# Fitting a minibinder to an archaeal NifU domain

The starting design was a 91-residue minibinder modelled against the NifU N-terminal domain-containing protein of a Micrarchaeota archaeon.

Target: MSEHNEENRYKKFIELFRNPKNRRKMDNPSAVNEGRNTCGDTIQVYLKIKNGKIIDASYEGAFCAFSNASASQVTEFVKGMEVGEVIAIDRPKLFELVGDDLSDNPHRLRCILFPLNTIKDACRKYQEGKAEQDFKKDLSDIPCHCSTENAEMGIE

Starting design: GRSLKVLKAKEFNDNDENDPIENLIPVTAIYTDDGKEYPVDMLIFFDKKENQLSPIPLDGPPHIQIDIPIPEGKEFKDADERIAEVEKGFN

The binder's F12, I21, L24, P26, L43, F45, I56 and L58 lay along a target helix bearing Y10 and I14. Salt bridges ringed this patch, and a binder loop around P62 reached the target's G40, D41 and F63.

All structures here were computed, and each outcome was inferred from a model's assessment of the interface, with nothing measured. Each variant was built on the incumbent, the best design so far, and compared with it. Substitution positions always refer to the binder.

## The helix face and its rim

The first variant changed K to D at position 10 and F to N at position 12. If I had to sum up the prediction, it'd be far worse. K10 had formed salt bridges with the target's E3 and E6, while F12 rested against E3, E6, E7 and Y10. The variant could not be placed reliably, but adding negative charge beside glutamates while removing an aromatic ring is a plausible cause.

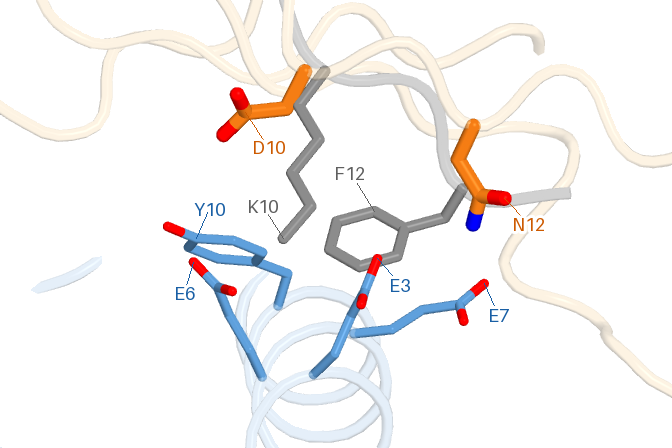
Substitutions at 10 and 12, laid onto the incumbent's pose near target E3, E6, E7 and Y10, with old side chains gray, new ones orange and target residues blue. These views use one predicted model apiece and draw its polar contacts as dashes; the discussion ignores those that don't recur across predictions.

The variant with P to Q at position 57 and D to G at position 59 behaved as a compromised binder in the model. P57 had made a backbone hydrogen bond to the target's A65, and D59 a salt bridge to its R108. Both replacements only grazed the target. Glycine cannot pair charges, and losing proline may have loosened the strand.

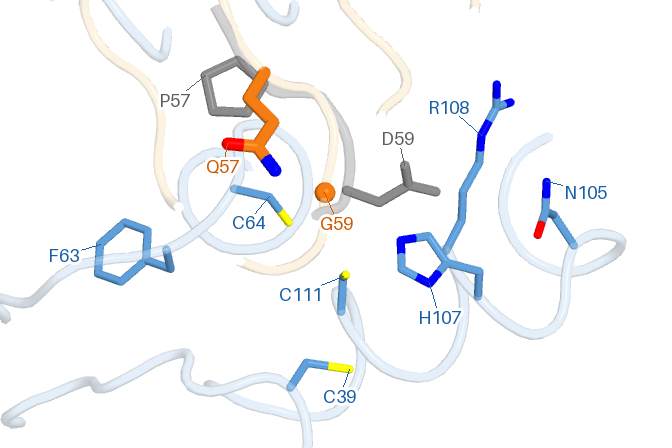
Substitutions at 57 and 59, with target residues including C64, H107 and R108.

I'd call L to F at position 43 with P to N at position 57 a heavy loser for predicted binding. L43 had nestled against the target's Y10 and I14. No dependable pose emerged, so crowding by the larger ring and loss of proline's rigidity both remained guesses.

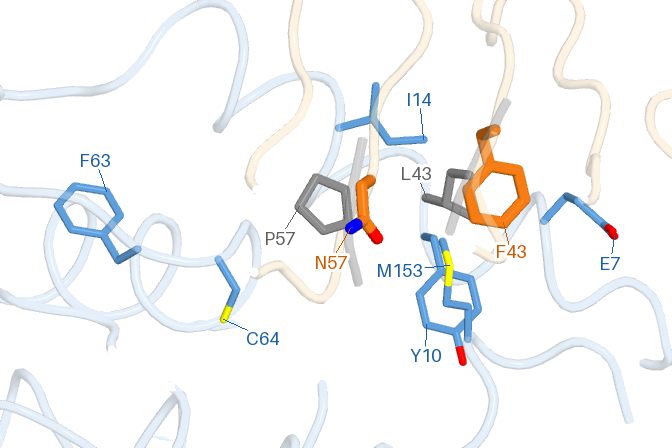
Substitutions at 43 and 57, with target residues including Y10, I14, F63 and C64.

Next came D to E at position 19 and G to A at position 60, and the computed verdict was far worse. D19 had paired with the target's K11, and G60 had brushed its C39. The binding arrangement became uncertain, and the old contacts don't explain why such small changes cost so much.

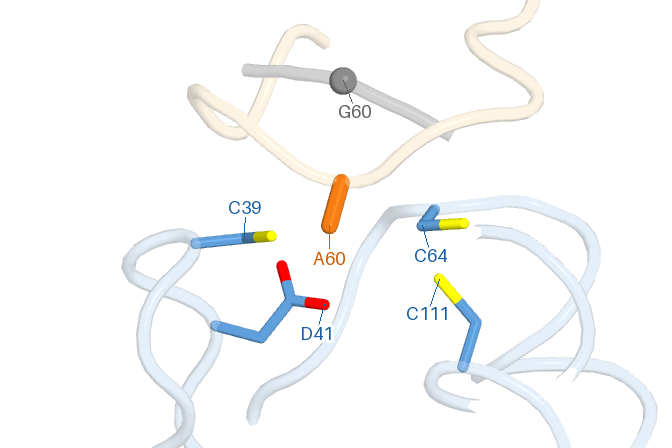
G to A at position 60, with target C39, D41, C64 and C111.

The variant with P to E at position 26 and L to S at position 43 was modelled as a severely compromised binder. Both original residues had touched the target's Y10, and L43 also met I14. The model found no convincing placement, perhaps because polar replacements left this hydrophobic surface poorly covered.

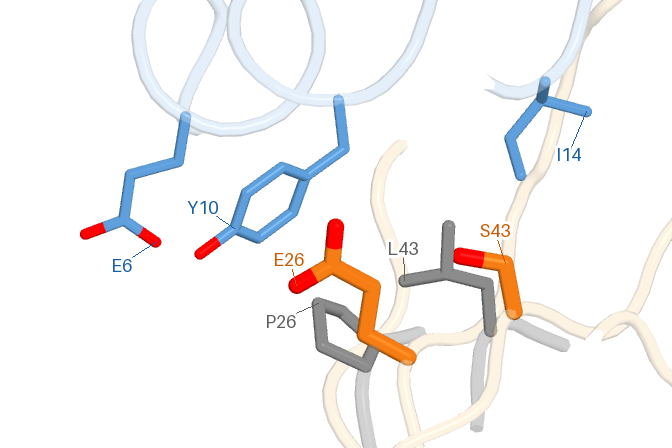
Substitutions at 26 and 43, with target E6, Y10 and I14.

I'd call D to L at position 14 with F to L at position 45 a big predicted loser. D14 had sat near the like charge of the target's E7, while F45 lay against I14 and R18. With no trustworthy pose, I could only suspect that losing the ring, or putting leucine among charges, outweighed any relief from repulsion.

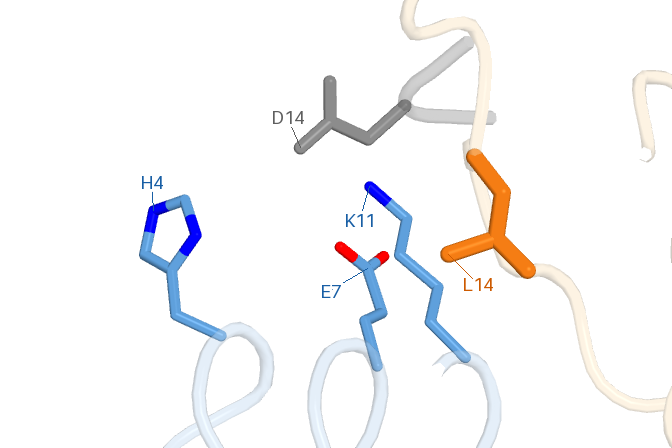
D to L at position 14, with target H4, E7 and K11.

## The loops at either end

For F to Y at position 12 with P to R at position 62, my summary of the prediction would be far worse. F12 had covered the start of the target helix, and P62 had fitted against the target's G40, D41 and F63. The pose became unreliable. Either the added hydroxyl or the long, charged arginine might have disrupted a close fit.

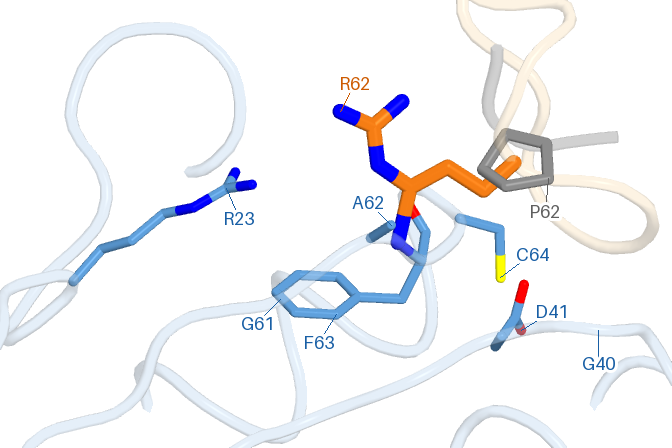
P to R at position 62, with target residues including G40, D41 and F63.

The variant with F to D at position 12 and D to T at position 14 behaved as a badly compromised binder in the model. It removed one negative charge near the target's E7 but put another where the ring had met that acidic patch. Again no pose was credible, as with every pair that replaced F12.

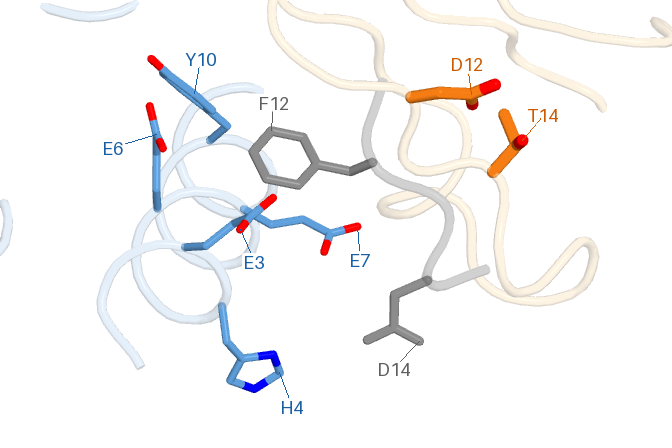
Substitutions at 12 and 14, laid onto the incumbent's pose near target E3, H4, E6, E7 and Y10.

I'd call L to V at position 58 with G to L at position 60 a loser for predicted binding. L58 had spanned the target's Y10 and F66, whereas the shorter valine reached only F66. L60 merely skimmed the target's F63 and C64, apparently offering little in return.

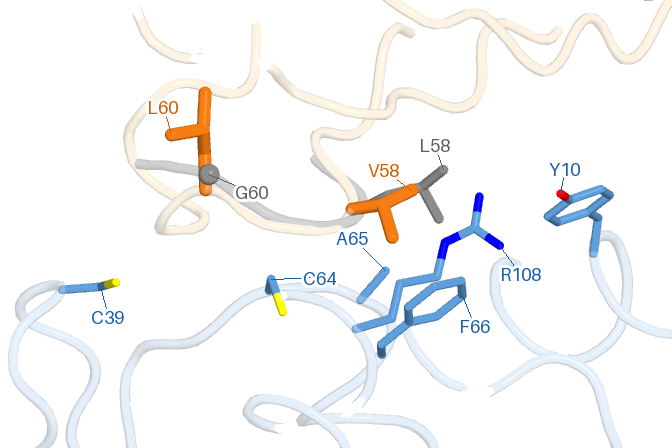
Substitutions at 58 and 60, with target residues including Y10, C64 and F66.

If I had to sum up the prediction for D to S at position 14 with I to V at position 64 in a word, it'd be better. Serine removed the like charge beside the target's E7 and hydrogen-bonded to its K11, which suggests that a small, neutral polar residue suited this spot.

Position 64 made no lasting contact before or after, but its loop's contacts shifted. The binder's P61 gained the target's C39, and its H63 hydrogen-bonded to the target's D41 and took over F63 from P62. Either substitution could have helped, and both entered the incumbent.

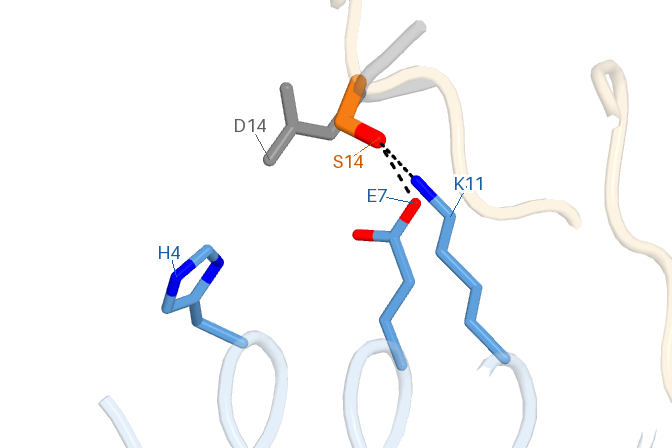
D to S at position 14, with target H4, E7 and K11.

The variant with N to G at position 23 and P to S at position 61 behaved as a weaker binder in the model. Position 23 had no persistent contact either way, though neighboring L24 lost touch with the target's E7. P61 had leaned on the target's C39 and D41, while serine only grazed D41.

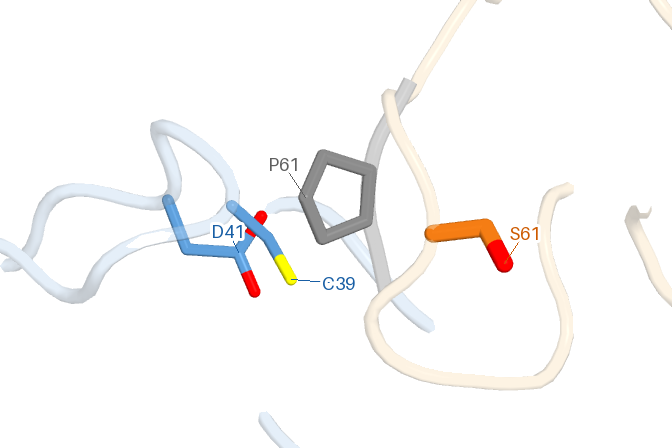
P to S at position 61, with target C39 and D41.

I'd call P to A at position 55 with P to S at position 61 a winner for predicted binding. The contacts don't explain it. Position 55 never held onto the target, and S61 only brushed its C39 and G40. The binder's L58 even lost backbone hydrogen bonds to the target's A65 and F66, and D59 lost contact with H107. Since S61 had also appeared in the previous variant, its partner substitution evidently mattered. This pair was carried forward.

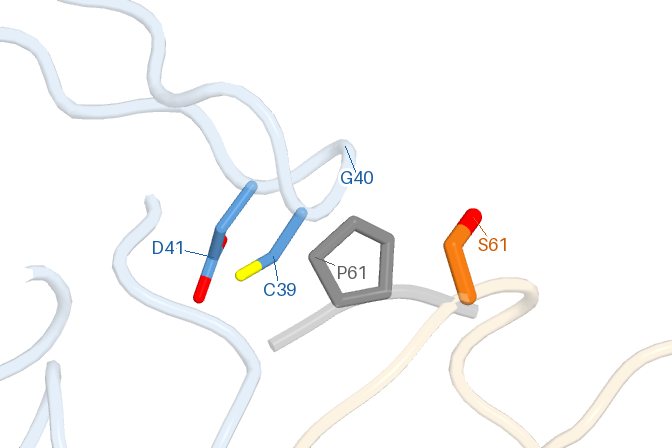
P to S at position 61, with target C39, G40 and D41.

## The first strand and the loop after it

In a word, the prediction for A to S at position 9 with E to S at position 22 was neutral. Neither position engaged the target consistently, before or after, which probably explains the tolerance. The incumbent stayed.

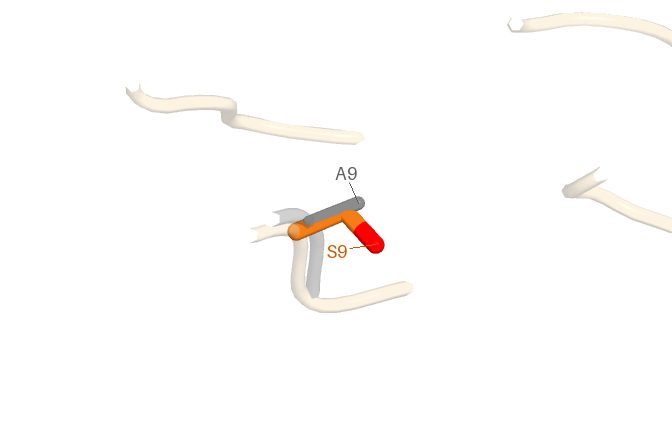
A to S at position 9, with no target residue close enough to draw.

The variant with L to Q at position 24 and L to M at position 58 was modelled as a severely compromised binder. L24 had rested on the target's E7 and Y10. Glutamine instead hydrogen-bonded to the backbone of Y10 and K11 and lay against Y10 and I14, while M58 retained the target's Y10 and F66.

Elsewhere, the binder's K10 and F12 stopped packing against the target's E3, I56 lost I14, and D19 approached the like-charged E15. The new hydrogen bonding may have come at the expense of the wider fit.

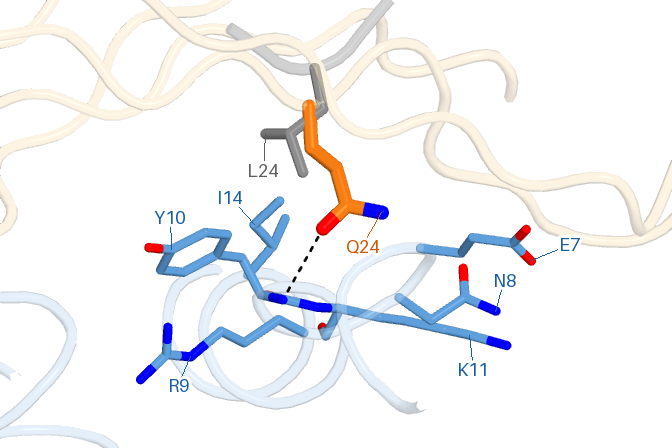
L to Q at position 24, with target residues including E7, Y10, K11 and I14.

I'd call K to N at position 10 with N to G at position 23 neutral for predicted binding. Asparagine gave up lysine's contact with the target's E3 and salt bridge to E6, position 23 remained unengaged, and the binder's D59 regained the target's H107. That salt bridge therefore looked dispensable here. The incumbent was unchanged.

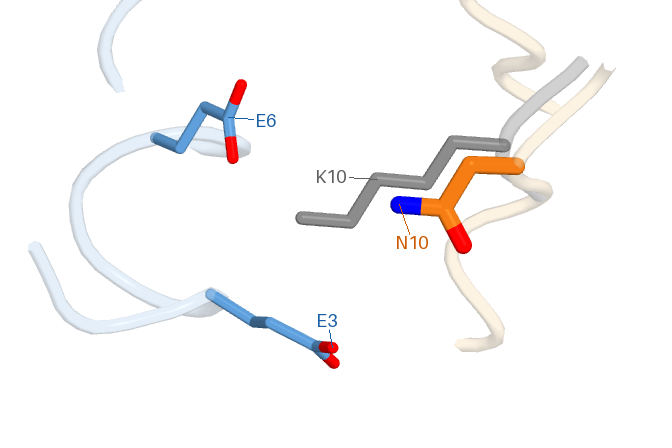
K to N at position 10, with target E3 and E6.

## What this target wants

The best design carried D to S at position 14, P to A at position 55, P to S at position 61 and I to V at position 64. Its predicted binding was far better than the start's, with a confidently modelled interface in which S14 now hydrogen-bonded to the target's E7.

Final design: GRSLKVLKAKEFNSNDENDPIENLIPVTAIYTDDGKEYPVDMLIFFDKKENQLSAIPLDGSPHVQIDIPIPEGKEFKDADERIAEVEKGFN

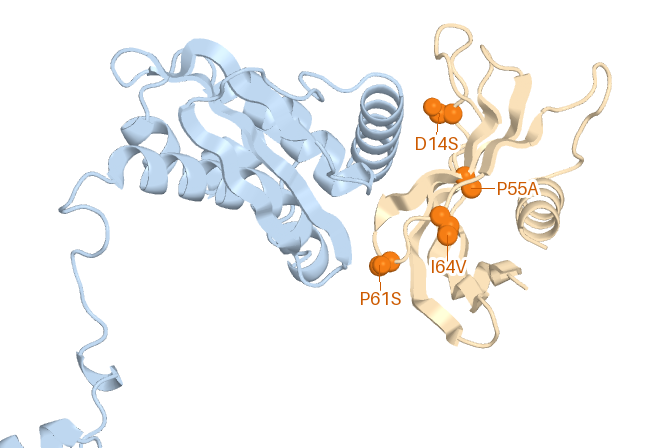
The final complex, with the target pale blue, the binder pale orange and the changed side chains as orange spheres.

Because substitutions came in pairs, single-position lessons are inferences. The predictions favor hydrophobic cover over the target's Y10 and I14, supplied by the binder's F12, I21, L24, P26, L43, F45, I56 and L58, with L58 long enough to reach both Y10 and F66. They also favor proline at 57, whose backbone bonded to the target's A65.

At the rim, they favor a small, neutral polar residue at 14 and acidic residues facing the target's basic ones: D19 with K11, D47 and D67 with R18, and D41 and D59 with R108. The binder's H63 covered the target's D41, F63 and C64, while positions 9, 10, 22 and 23 showed some latitude.

The predictions argue against acids facing the target's E3, E6 and E7, polar or resized residues in the hydrophobic patch, and extra bulk at 60 or 62.